Side-chain replacements in a minibinder against a cupin

The starting design was a 63-residue helical minibinder, modelled with two helices lying against a cupin from Thioflexithrix psekupsensis. All structures and effects on binding described here are estimates from structure prediction, and none was measured.

Target sequence: MLLVKGNLFDTPSIPSASEHFEVLLQESGGQIERIISHHYASPPDFWYDSPQSEWVVLLRGQAALEFTDNTNTETILLNSGDYCRIAPRQRHRIAWTAENTLWLAVHFAESSPCD

Starting design: NESAEERIRRIARELIAIYDERSEAIYRELGEDSSVAIELVPQLHRAMNLLYNQAKREILANQ

This is the structural model for those sequences.
Amino acid sequence: MLLVKGNLFDTPSIPSASEHFEVLLQESGGQIERIISHHYASPPDFWYDSPQSEWVVLLRGQAALEFTDNTNTETILLNSGDYCRIAPRQRHRIAWTAENTLWLAVHFAESSPCD
Amino acid sequence: NESAEERIRRIARELIAIYDERSEAIYRELGEDSSVAIELVPQLHRAMNLLYNQAKREILANQ
């Protein structure tokens, strides 16, 4: 039997004002990745969206996400244990993160027919 | 004449424009549900962020 075991909290050192992404699982219809952020913010005026749904949990640290929909911008503060569900094409960005912030993100297709 | 902050913002705008153009083209050519597009566009995003942060660090180190 082949075992694949890891520990999300075994994190590499990365430079300040940066992020590190590691794909932990890539399968048809989905992706799981670990993200490490140190005092990071999205570039000015950058808004990210994806055709996939995302579920993200903050495992360590603190962060603020900004969401927008043409008219309103909302900021959500995340502490350890908080999670957020991001709809397909929901525009968002990182306003800031604390030092040594650890995220787990799951990406999946929203309408995966029970094919 | 351009301050460090003005230069950083200009570089961000330039990189974002490239990202937007390329990501839209990828989705248009391959489809939003294409497995290739779903893998490739996030890598473009990460490349943009890497370049932005490297340029920002260089600009700040030289002021």

The binder's first helix rested on target Pro44, Phe46, Tyr48 and Pro51. Its second helix shared much of this loop surface and also reached the target's strands, where binder Arg46 formed a salt bridge with Glu33. Between the helices, binder Glu32 paired with target Arg89.

The first variant, E32Y with M48L, was expected to be a much weaker binder than the start. It gave up the salt bridge to target Arg89 and put a branched side chain where methionine had lain against target Pro43 and Phe46. No reliable pose emerged, and either replacement could have been responsible.

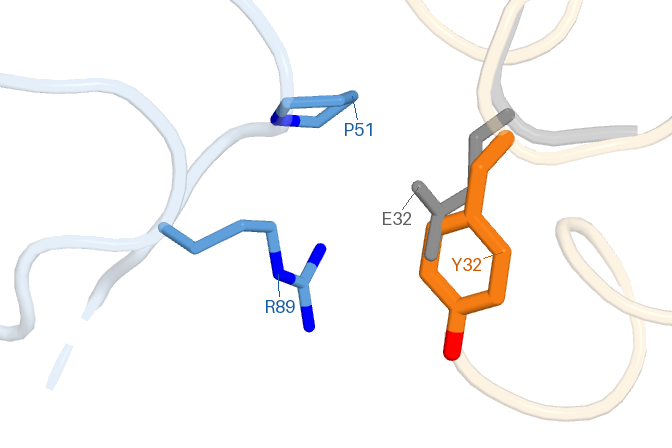
E32Y beside target Pro51 and Arg89, with the old side chain gray, the new one orange and target residues blue. Only one of the repeated predictions is pictured each time, with dashes for its possible hydrogen bonds; the text goes by what most predictions agree on, which may be fewer bonds.

I16L with R46Q was predicted to diminish binding sharply, leaving the binder's placement uncertain. Binder Ile16 had touched target Phe46, while binder Arg46 had lain against target Phe21 and paired with Glu33. Neutral glutamine cannot form that salt bridge, a plausible part of the cost.

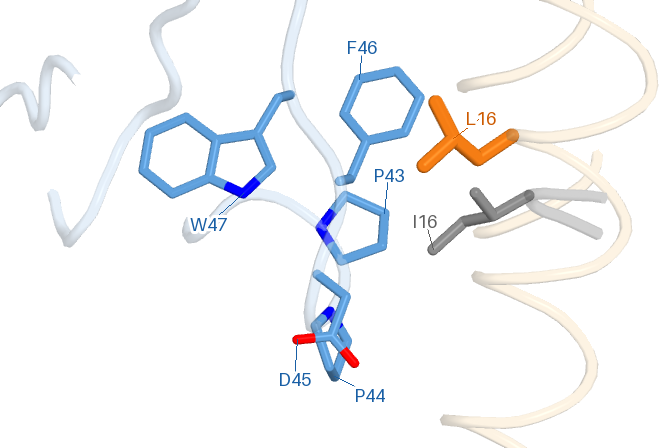
I16L beside the target loop from Pro43 to Trp47.

A12F and Y27A together came out far behind in the prediction, with no dependable pose. In the first helix, phenylalanine may have crowded target Pro44, which the small alanine had met, while removing the tyrosine took away a ring that had rested on target Pro51.

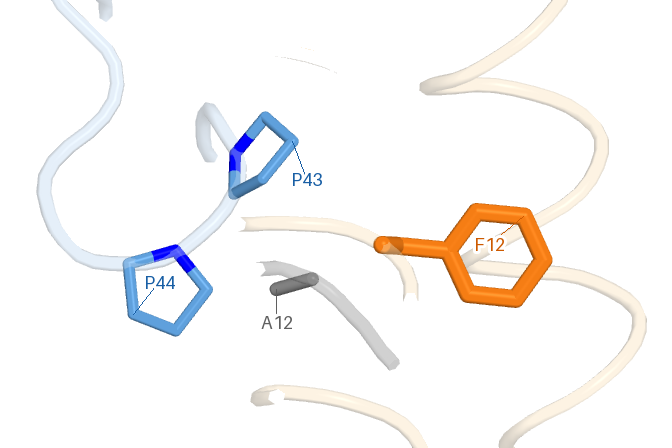
A12F, overlaid on the earlier pose, with target Pro43 and Pro44.

With L30Y and E32S, the modelled interaction got stronger, and this variant became the running best. Neither residue at binder position 30 had a persistent target contact. Ser32 touched target Arg89 without the former salt bridge. Binder Tyr27 now met Arg89 too and hydrogen bonded to the backbone of target Asp49, while binder Val41 reached target Pro51 and binder Glu39 left target Gln26. The gain may reflect this local resettling, although it cannot be assigned to one replacement.

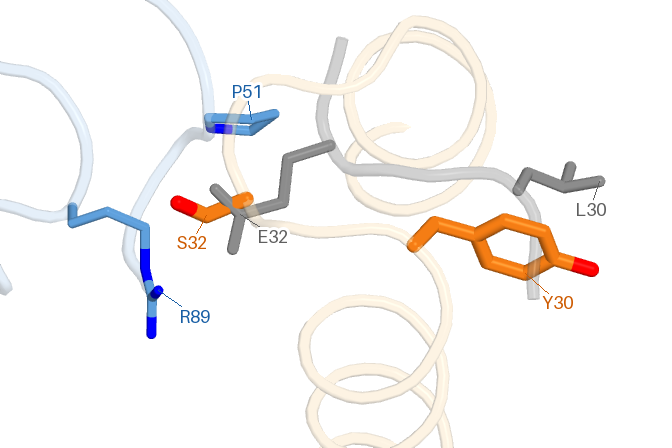
E32S and L30Y with target Pro51 and Arg89.

H45Y with Y52H was expected to be a far weaker binder than the running best. In the second helix, His45 had contacted target Phe46 and Tyr48, and Tyr52 had covered target Pro43 and Pro44. Exchanging the ring types may have spoiled both fits, but the pose was too uncertain to tell.

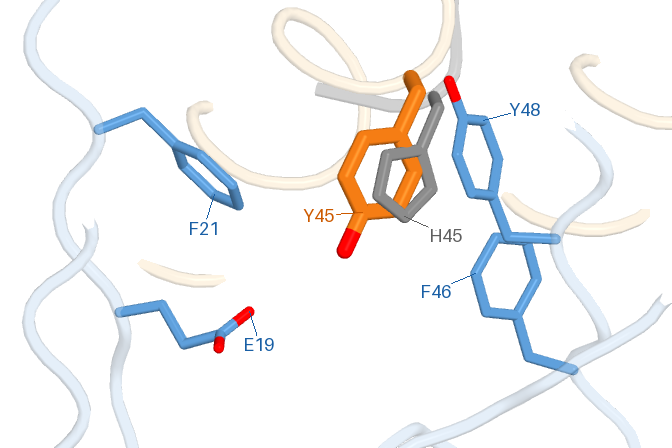
H45Y among target Glu19, Phe21, Phe46 and Tyr48.

The modelled interaction also became much weaker with Y19E and A37I, and no trustworthy pose remained. A carboxylate is a poor substitute for the tyrosine ring that had met target Phe46. Isoleucine also added bulk where alanine had only grazed target Pro51.

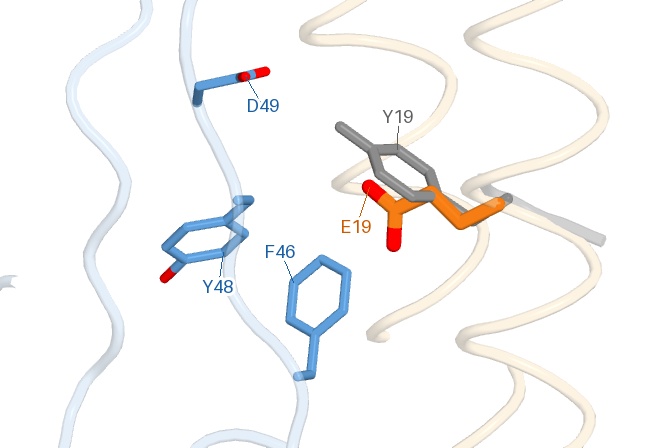
Y19E, overlaid on the earlier pose, with target Phe46, Tyr48 and Asp49.

Y27V alone was predicted to diminish binding. The tyrosine had hydrogen bonded to target Asp49 and leaned on Arg89, whereas valine kept no lasting contact, and binder Ser32 lost Arg89 as well. Valine presumably lacked both the reach and the hydroxyl useful here.

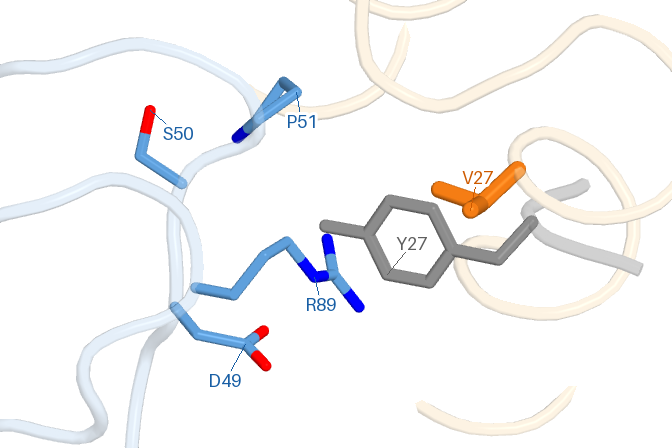
Y27V with target Asp49, Ser50, Pro51 and Arg89.

I38Y left predicted binding about the same and was not kept. Like isoleucine, the tyrosine lay against target Pro51 and Gln52, and it also reached Ala109. There seemed to be room for a ring, but no benefit from the added contact.

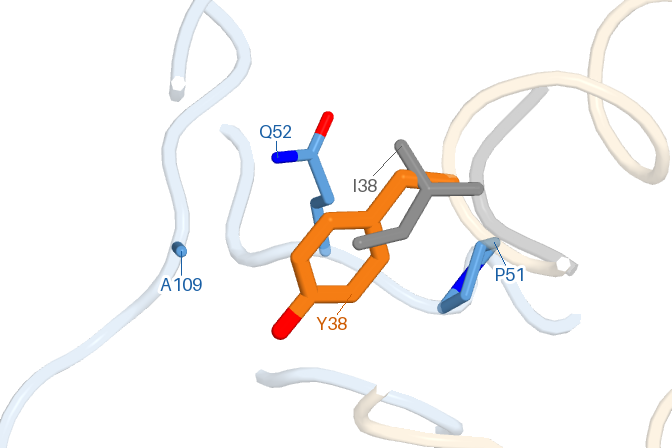
I38Y with target Pro51, Gln52 and Ala109.

Y30L with N49T came out far behind in the prediction and could not be placed reliably. The first replacement restored the original leucine at a position without sustained target contact. The second removed an amide that had hydrogen bonded to target Glu19 and Tyr40, partners that the shorter threonine may not reach.

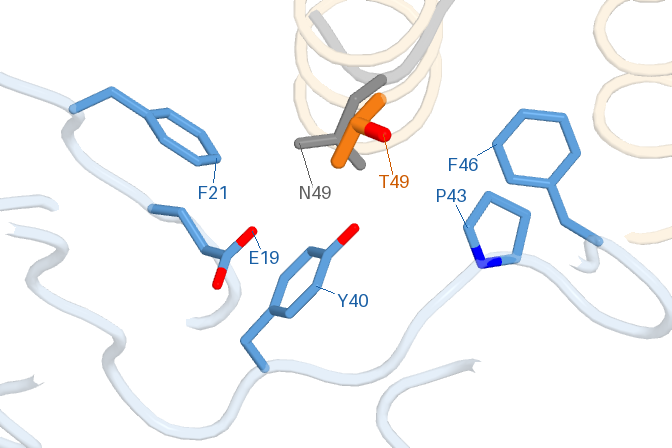
N49T among target Glu19, Phe21, Tyr40, Pro43 and Phe46.

Y19L with A37F was expected to be a much weaker binder, again without a credible pose. Leucine kept position 19 hydrophobic but removed the ring next to target Phe46. Phenylalanine, like the earlier isoleucine, enlarged binder position 37 near target Pro51, so lost aromatic contact and crowding both remained possible causes.

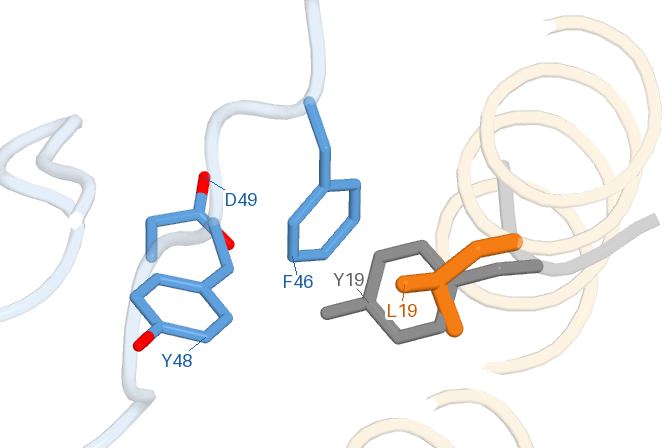
Y19L, overlaid on the earlier pose, with target Phe46, Tyr48 and Asp49.

S32I with M48W weakened the modelled interaction. Isoleucine still touched target Arg89, and tryptophan still met target Pro43 and Phe46. Despite new contacts elsewhere, binder Tyr27 lost its bond to the target Asp49 backbone and binder Tyr52 left target Pro44, suggesting that the added bulk disturbed the fit.

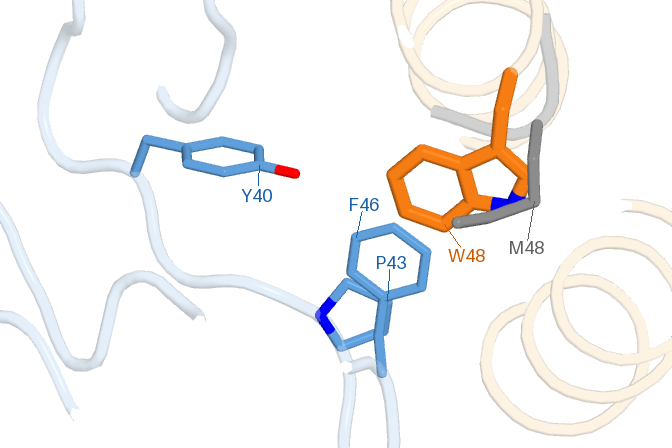
M48W with target Tyr40, Pro43 and Phe46.

P42K with N53F was predicted to boost binding and became the running best. The proline had touched target Pro51, whereas lysine hydrogen bonded to target Gln31, as did binder Glu39. Phenylalanine settled against target Tyr40 and Pro43, where asparagine had made only glancing contact. Added nonpolar contact and removal of a proline from the second helix could both have helped, even though binder Tyr27 lost its Asp49 backbone bond and its contact with target Arg89.

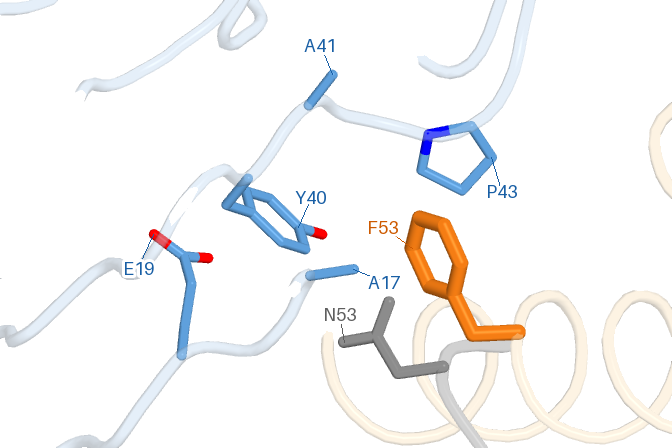
N53F among target Ala17, Glu19, Tyr40, Ala41 and Pro43.

S32D with I38Y came out far behind the new running best in the prediction. Aspartate, like serine, only brushed target Pro51. Tyrosine added hydrogen bonds to target Gln52 and His107, but binder Tyr19 and His45 both lost target Phe46, which may have mattered more. I38Y had been neutral alone, though in an earlier background, so the aspartate could not be singled out.

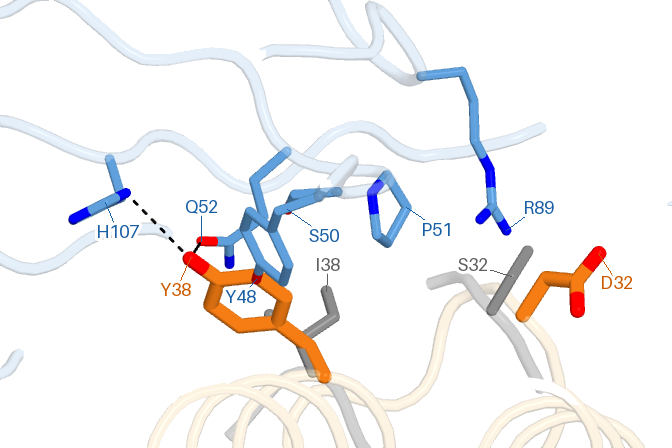
I38Y and S32D with target Tyr48, Ser50, Pro51, Gln52, Arg89 and His107.

R46M with F53R made the modelled interaction much weaker. Methionine kept the contact with target Phe21 but not the salt bridge to Glu33. Arginine lay against target Pro15 and Ala17 instead of Tyr40 and Pro43. The whole binder shifted, consistent with the loss of anchors along the second helix.

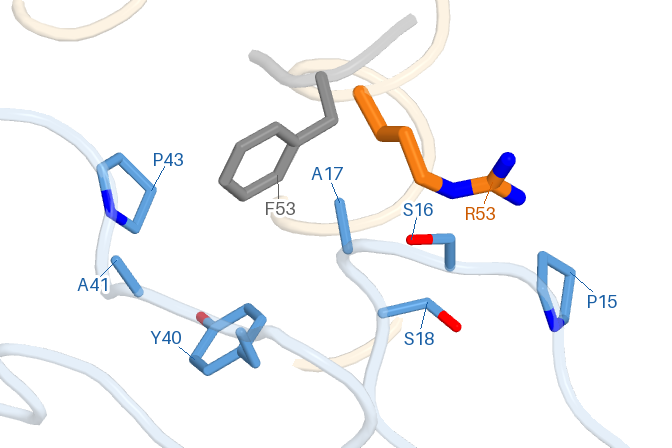
F53R with target Pro15, Ala17, Tyr40 and Pro43.

I38W with Y52L was predicted to diminish binding greatly, and its pose was unresolved. Tryptophan may have been too large beside target Pro51 and Gln52, while leucine offered no flat ring to target Pro43 and Pro44.

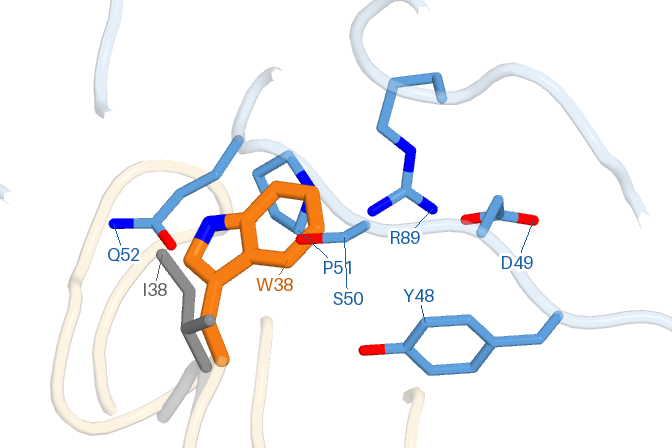
I38W, overlaid on the earlier pose, with target Tyr48, Pro51, Gln52 and Arg89.

K42G with Y52K was likewise expected to be a far weaker binder, with no convincing placement. Glycine removed the side chain bonded to target Gln31 and tends to destabilize helices. Lysine put a flexible, charged group where tyrosine had covered target Pro43 and Pro44.

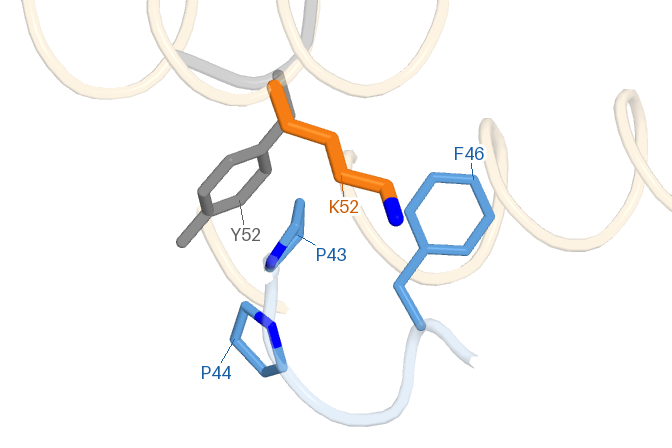
Y52K with target Pro43, Pro44 and Phe46.

M48I alone came out ahead in the prediction and was carried forward. Both side chains contacted target Phe46, and binder Asn49 regained a hydrogen bond to target Tyr40. The compact, less flexible isoleucine may have seated this part of the helix better, although the contacts explain the gain only in part.

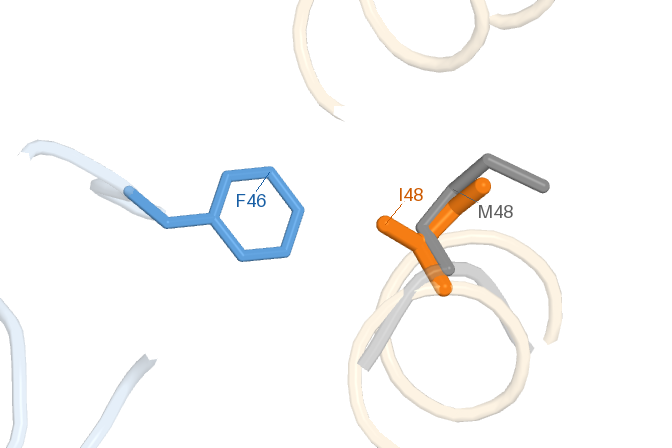
M48I beside target Phe46.

S32L with E39D made little difference to predicted binding and was not retained. Leucine, like serine, scarcely met target Pro51 and Arg89. The shorter aspartate lost glutamate's hydrogen bond to target Gln31, suggesting that this bond contributed little.

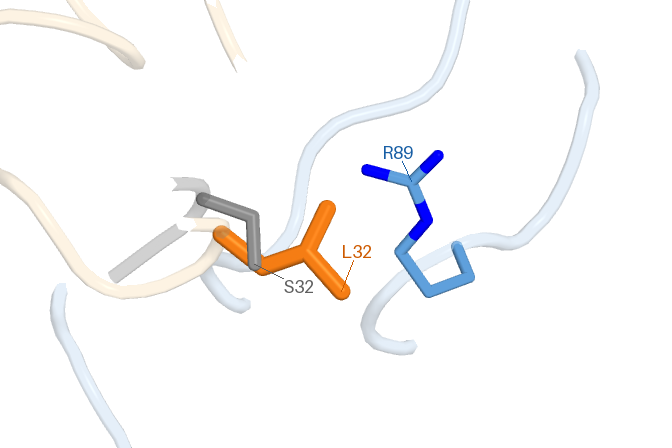
S32L beside target Arg89.

With N49E the modelled interaction was essentially unchanged, and asparagine stayed. Glutamate preserved the bond to target Tyr40 and the contacts with Pro43 and Phe46, and binder His45 gained a bond to the backbone of target Trp47. Repulsion from nearby target Glu19 may have cancelled any benefit.

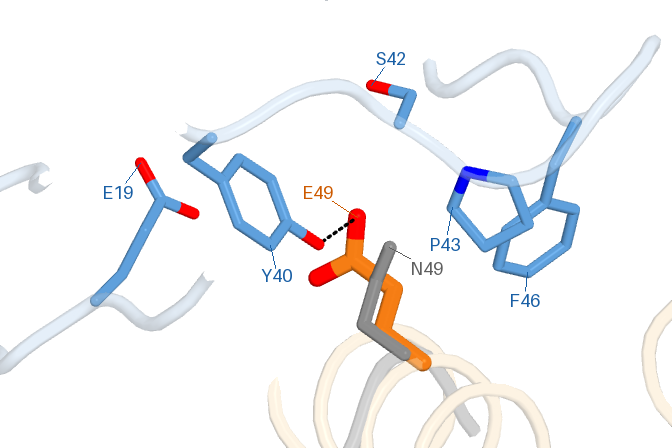
N49E among target Glu19, Tyr40, Ser42, Pro43 and Phe46.

The best design overall carried L30Y, E32S, P42K, M48I and N53F. It was expected to be a much stronger binder than the start, and its interface was predicted with confidence.

Final design: NESAEERIRRIARELIAIYDERSEAIYREYGSDSSVAIELVKQLHRAINLLYFQAKREILANQ

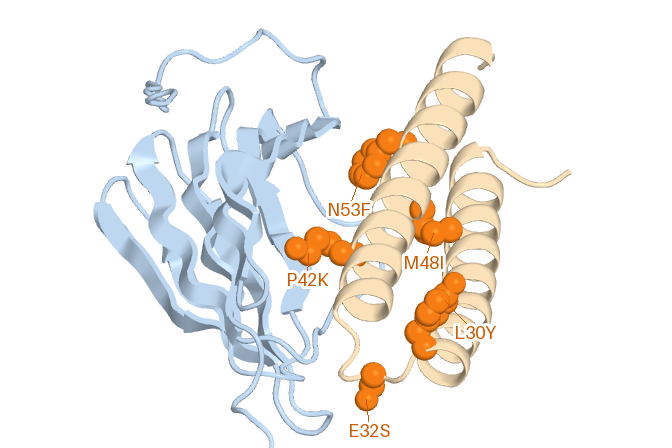
The final complex, with the target pale blue, the binder pale orange and side chains that differ from the start shown as orange spheres.

The predictions favor a binder that covers the target's exposed aromatic and proline rings. Binder Ile16, Tyr19, His45 and Ile48 surrounded target Phe46, with compact isoleucine preferred to methionine at 48. Aromatic side chains suited binder position 52 over target Pro43 and Pro44, position 53 against Tyr40 and Pro43, and position 27 near Pro51. The favored polar contacts ran from binder Arg46 to target Glu33, from Lys42 to Gln31, and from asparagine or glutamate at 49 to Tyr40.

The predictions argue against valine at binder position 27. More tentatively, because these replacements came in pairs, they discourage removing the rings at 19, 52 or 53, neutralizing Arg46, enlarging Ala12 or Ala37, and placing tryptophan at 38 or 48. Extra contacts at position 38 brought no predicted gain, and preserving the packing around target Phe46 appeared to matter more.